# Nanobody substitutions against FecR

The target was the iron dicitrate transport regulator FecR from Sphingomonadaceae, possibly a single domain of the protein. Its site was largely helical, with alanines and leucines lying beside positively charged side chains, and extended to the N-terminal loop.

Target sequence: MTDQLPPRVFRRRGRRALRRMTDRQRAIFWAIRLEEISYPELAERHGISADEVQAEFAAALKIFLRTLREPDPSWQRLWPW

Starting nanobody (VHH): EVQLVESGGGLVQPGRSLTLSCAASGFTISNEILGWYRQAPGKQRELVAVIEGSITLYADSVKGRFTISRDNAKNSIYLQMNSLRPEDTALYYCAIHHDEGGGGYAKNYKIYWGQGTQVTVSS

Backbone model:
């Protein structure tokens, strides 16, 4: 069984992860996570190959997961978001 | 050559459980981002679960029912699927997300895919 972060911590770290992504990575990450947009359609939107979409998604996923693992600075524990 | 071989799929009734396995060869999984994806007929391949170190991420549709895990000694990746539903019917693929350059550049990322194992949930 995998540990889940509390929802508030997950949202805070998720927002941080999104800020670390390029604009292209963020757009691709959101589109694929919503399950509605295909790699070929994303390739067309961004003017890149489907292989490049896949690579951008993999890079974005790595940023997201690594950021979720980072402990919050102590001052952020006192902040409401 | 990298090879991923999925197994454990089958036909089951709703509410039942299955465990998918993925044996990796030609590649060591221990420091990689590991995932399971699925593709239903007429739909796009979607991420089901991913694991890196101790952190996992699940699709909302499977959260609480599916568990990804790995065994580095057996170089294998697993997906425990509980409380299966007809909408879980799909071809399930394991995947290794690898940064070939080590520098974090998107152009160096590769995803290695297995052949897939079919899961059919039918009343």
């Amino acid at each position: 069984m995998t540990d889940q972060l509390p929802p508030r911590v997950f949202r805070r770290r998720g927002r941080r992860a999104l800020r670390r992504m390029t604009d292209r990575q963020r757009a691709i990450f959101w589109a694929i996570r919503l399950e509605e947009i295909s790699y070929p359609e994303l390739a067309e939107r961004h003017g890149i190959s489907a292989d490049e979409v896949q690579a951008e998604f993999a890079a974005a996923l790595k940023i997201f997961l690594r950021t979720l693992r980072e402990p919050d600075p102590s001052w952020q524990r006192l902040w409401p978001w | 050559e990298v090879q991923l071989v999925e197994s454990g799929g089958g036909l089951v009734q709703p509410g039942r459980s299955l465990t998918l396995s993925c044996a990796a060869s030609g590649f060591t999984i221990s420091n990689e981002i590991l995932g399971w994806y699925r593709q239903a007929p007429g739909k796009q391949r979607e991420l089901v679960a991913v694991i890196e170190g101790s952190i996992t991420l699940y699709a909302d549709s499977v959260k609480g029912r599916f568990t990804i895990s790995r065994d580095n000694a057996k170089n294998s990746i697993y997906l425990q699927m509980n409380s299966l539903r007809p909408e879980d019917t799909a071809l399930y693929y394991c995947a290794i997300h690898h940064d070939e350059g080590g520098g974090g550049y998107a152009k160096n990322y590769k995803i290695y895919w297995g052949q897939g194992t079919q899961v059919t949930v039918s009343s």

Every structure and outcome here was computed; none was measured. Numbering is sequential along each chain and follows no antibody scheme. All substitutions were made in the binder, and each design was compared with its template, the best design up to that point.

## 1. Y109E

Y109E, in CDR3, scored about level with the template and was not kept. Tyrosine had rested against target A55, A58, A59 and K62. Glutamate lost A55 but formed a salt bridge with K62, so charge pairing may have offset the reduced packing.

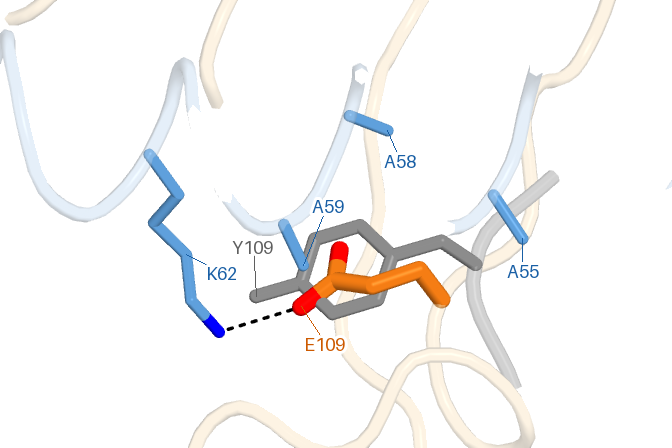
Y109E beside target A55, A58, A59 and K62, with the old side chain gray, the new one orange and target residues blue. In every panel, a dashed line is a polar contact in that particular model; the text follows the consensus of the predictions, so the two can differ.

## 2. I111V

I111V gave a large predicted gain and entered the template. The shorter CDR3 side chain stayed against target Q54 but left A58. Binder H97 gained contact with target L61, and the salt bridge to target K62 passed from binder D99 to E52. Removing a methyl group may have let the loops settle more favorably.

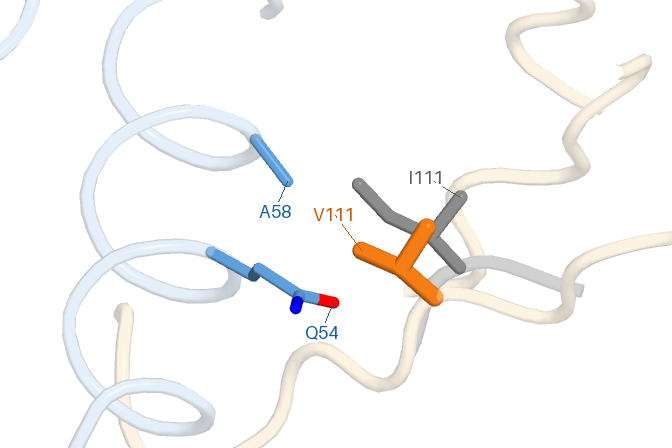
I111V with target Q54 and A58.

## 3. I33A+T56V

I33A+T56V was far inferior by the score and was dropped. In CDR1, isoleucine had covered target L61, K62 and L65, whereas alanine only grazed K62 and L65. In CDR2, V56 gained a backbone hydrogen bond with target T2. Lost hydrophobic packing is a plausible cause, though neither substitution was tested alone.

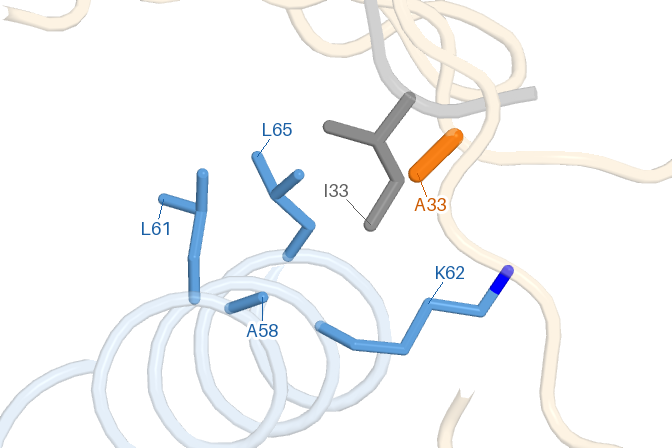
I33A with target A58, L61, K62 and L65.

## 4. E52D

E52D made little predicted difference, and the template stayed. The shorter CDR2 acid kept the salt bridge to target R69, traded K62 for R66 and lay against L65. New backbone hydrogen bonds appeared nearby, while binder W113 lost its bond to target Q54. These changes may have cancelled out.

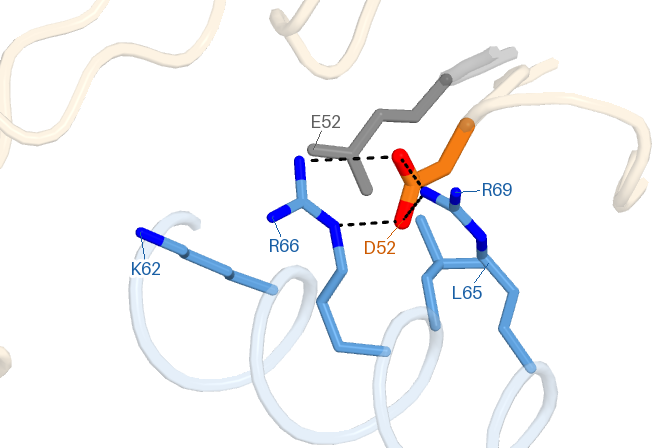
E52D among target K62, L65, R66 and R69.

## 5. I55E

With I55E, the design was expected to be a much weaker binder and was discarded. The CDR2 isoleucine had leaned on target R69. Although glutamate can pair with arginine, this complex could not be modelled reliably, so a need for nonpolar surface here is only an inference.

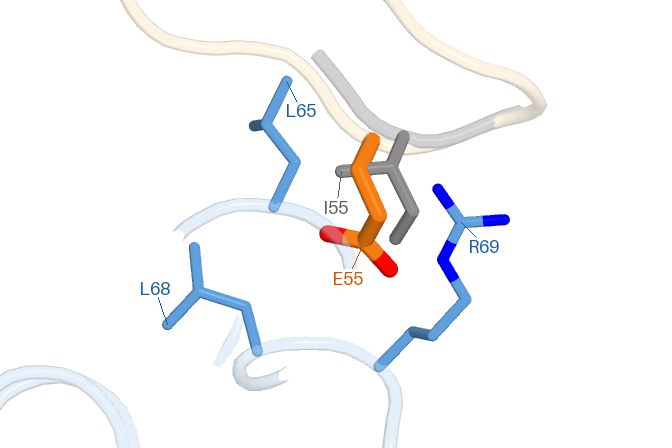
I55E with target L65, L68 and R69.

## 6. Y109F

Y109F was superior by the score and was carried forward. Phenylalanine retained target A55, A58 and A59 and also reached K62, while a salt bridge from binder E52 moved from target K62 to R66. A ring without the polar hydroxyl probably suited this alanine-rich patch better.

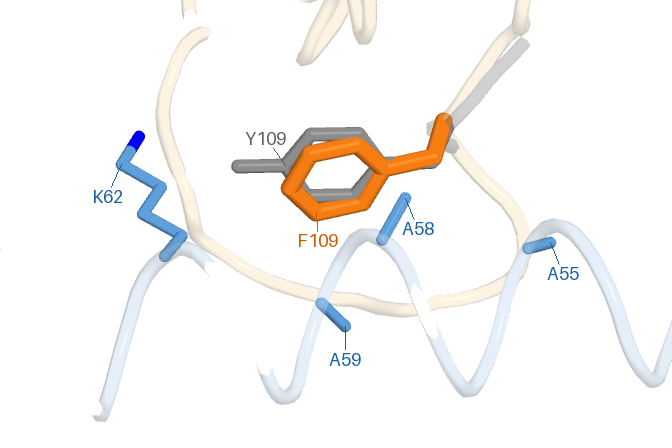
Y109F beside target A55, A58, A59 and K62.

## 7. L57Q

The prediction hardly moved with L57Q, which was not adopted. The CDR2 leucine had contacted target M1, F10, R33 and F64; glutamine lay against F64, L65 and L68. This polar but uncharged side chain apparently found enough alternative packing to compensate.

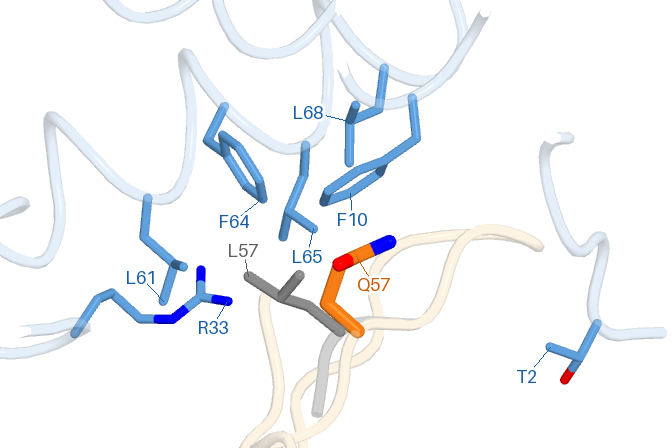
L57Q with target residues including F10, R33, F64, L65 and L68.

## 8. F109W

F109W brought a predicted loss, so phenylalanine remained. Tryptophan touched the same target residues, A55, A58, A59 and K62. However, binder D99 stopped packing against target K62, and binder E52 switched from target R66 to K62. The larger ring may have disturbed its neighbors.

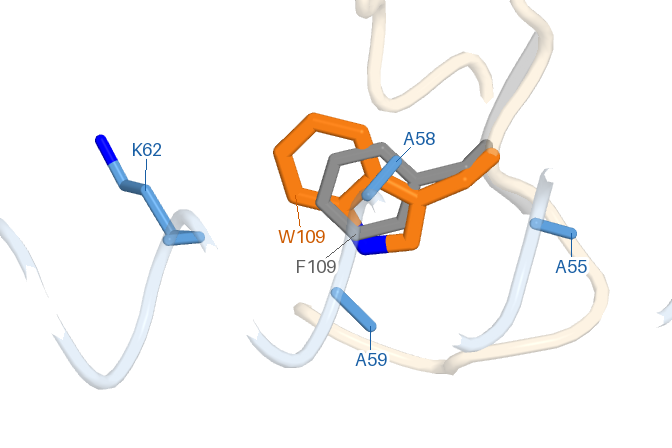
F109W with target A55, A58, A59 and K62.

## 9. D99L

D99L produced a large predicted loss and was set aside. The CDR3 aspartate had formed a salt bridge with target K62, which leucine cannot do. Losing that charge pair is a likely explanation, but no dependable model of the new complex was obtained.

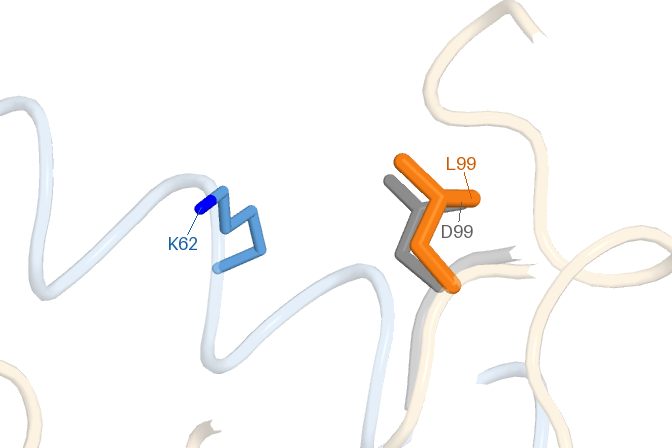
D99L with target K62.

## 10. Y58R

Y58R was neither clearly superior nor inferior by the score, leaving the template unchanged. This CDR2 position kept its backbone hydrogen bond to target M1, and arginine added a salt bridge to target D3. A charge pair on a terminal loop may be too mobile or solvated to add much.

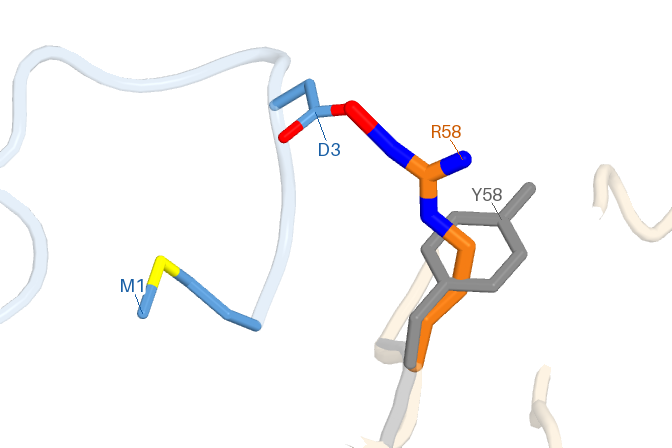
Y58R beside target M1 and D3.

## 11. E52W+F109V

E52W+F109V was expected to give a far weaker binder and went no further. W52 lay across target L65, R66 and R69 but lacked glutamate's salt bridges. V109 held target A55 and A59 while losing A58 and K62. Either the missing charge or the missing ring could have contributed.

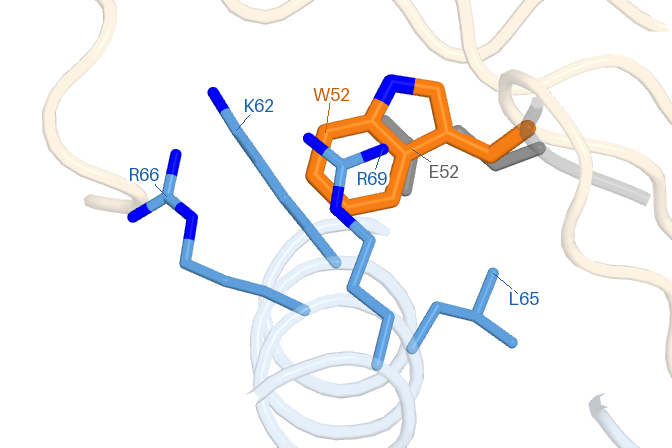
E52W among target K62, L65, R66 and R69.

## 12. I55R+G102A

A large predicted loss followed I55R+G102A, and neither was retained. Binder I55 had contacted target L68 and R69, and the backbone of G102 in CDR3 had hydrogen-bonded to target K62. The new design could not be placed with confidence. Arginine may have been repelled by target R69, or alanine may have restricted the loop.

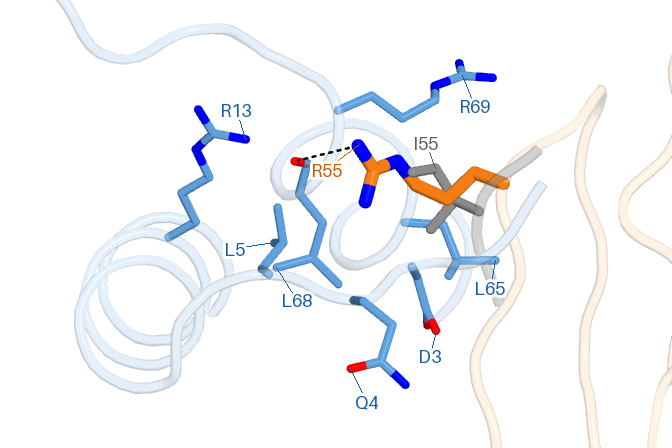
I55R with target residues including L65, L68 and R69.

## 13. I33V+E52D

I33V+E52D was expected to be a stronger binder and became the template. V33 kept target K62 but released L65. D52 picked up target L65 and preserved the salt bridges to R66 and R69, while binder N31 gained a backbone hydrogen bond to target R66. Because E52D alone had been neutral on an earlier template, the gain could reflect valine, the combination or the changed background.

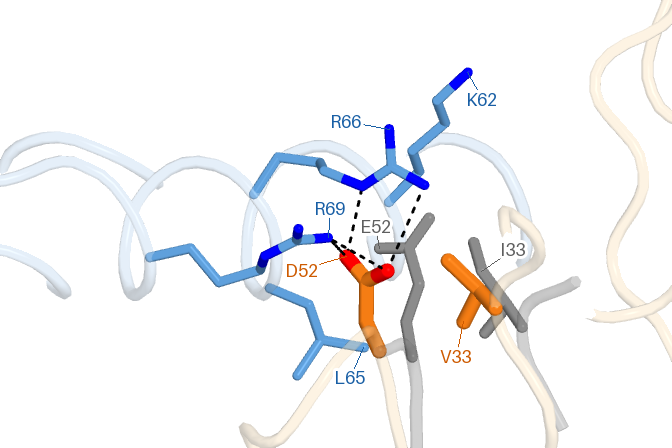
I33V+E52D with target K62, L65, R66 and R69.

## 14. F109W

On the updated template, F109W was far inferior by the score and was rejected. The ring still met target A55, A58, A59 and K62, but binder D99 lost its packing and salt bridge with target K62. Binder Y58 also lost a backbone hydrogen bond to target R33. As in design 8, the cost of extra bulk seemed indirect.

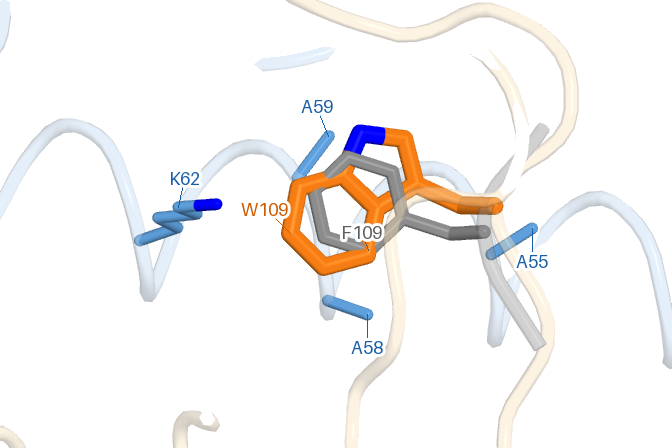
F109W beside target A55, A58, A59 and K62.

## 15. L57R

L57R led to a predicted loss and was not kept. Leucine had nestled among target M1, F10, F64 and L65, of which arginine retained only F10. Since glutamine had been tolerated, charge or length was a likelier problem than polarity alone.

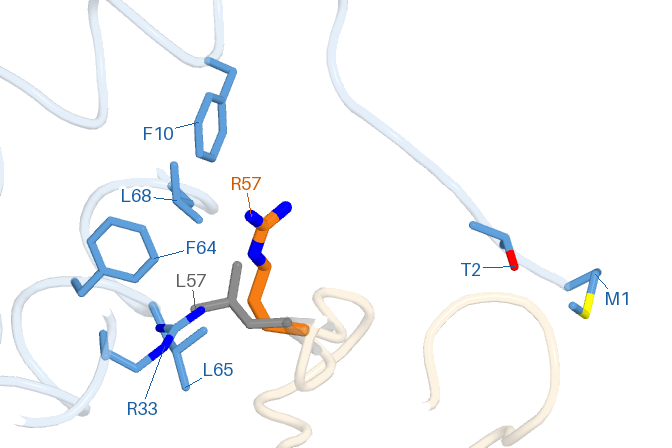
L57R with target residues including M1, F10, F64 and L65.

## 16. D52N+G104R

D52N+G104R scored far below the template and was dropped. N52 hydrogen-bonded to target L65 and R69 but gave up the salt bridges to R66 and R69. In CDR3, glycine had only brushed target A59, whereas R104 put a positive charge near target R20. Binder D99 also lost its bridge to target K62. Both substitutions plausibly worsened the charge match, and their effects could not be separated.

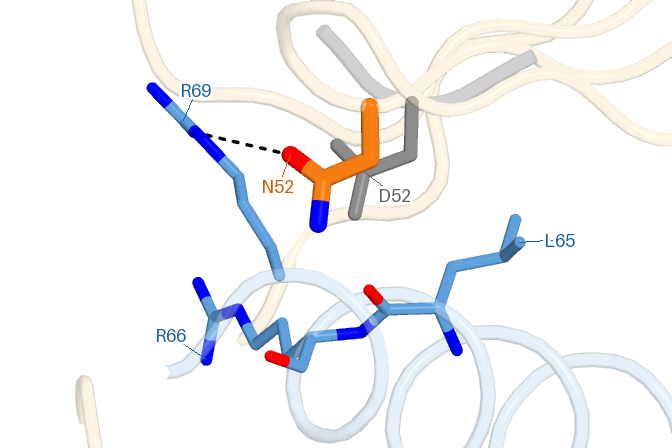
D52N with target L65, R66 and R69.

## The best design and what the target favors

Design 13 was the best overall, carrying I33V+E52D+Y109F+I111V. It showed a large predicted gain over the start, with moderate confidence in its modelled interface.

Final sequence: EVQLVESGGGLVQPGRSLTLSCAASGFTISNEVLGWYRQAPGKQRELVAVIDGSITLYADSVKGRFTISRDNAKNSIYLQMNSLRPEDTALYYCAIHHDEGGGGYAKNFKVYWGQGTQVTVSS

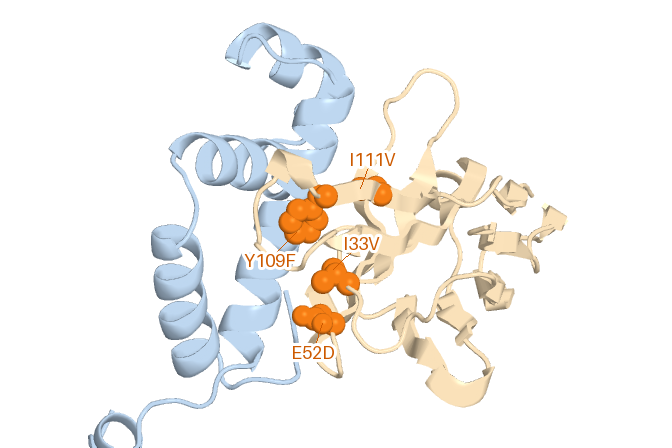
The final complex, with the target pale blue, the binder pale orange and side chains that differ from the start as orange spheres.

The predictions favored acidic side chains facing the basic residues of the target helix: binder D52 against target R66 and R69, where glutamate also served, and binder D99 against target K62.

Around those charges, they favored nonpolar side chains of modest size. Valine at binder position 111, beside target Q54, gave the largest isolated gain, and phenylalanine at binder position 109 best suited target A55, A58 and A59. Binder V33 lay on target K62, binder I55 on target L68 and R69, and binder L57 on the patch around target F10 and F64, where glutamine was also tolerated.

In the binder, the predictions disfavored tryptophan at 109, leucine at 99, glutamate at 55 and arginine at 57. Alanine at 33, arginine at 55 or 104, and removal of the acid at 52 also looked unfavorable, though they were tested only alongside other substitutions. An added salt bridge, as at 58 or 109, was not enough by itself for a predicted gain.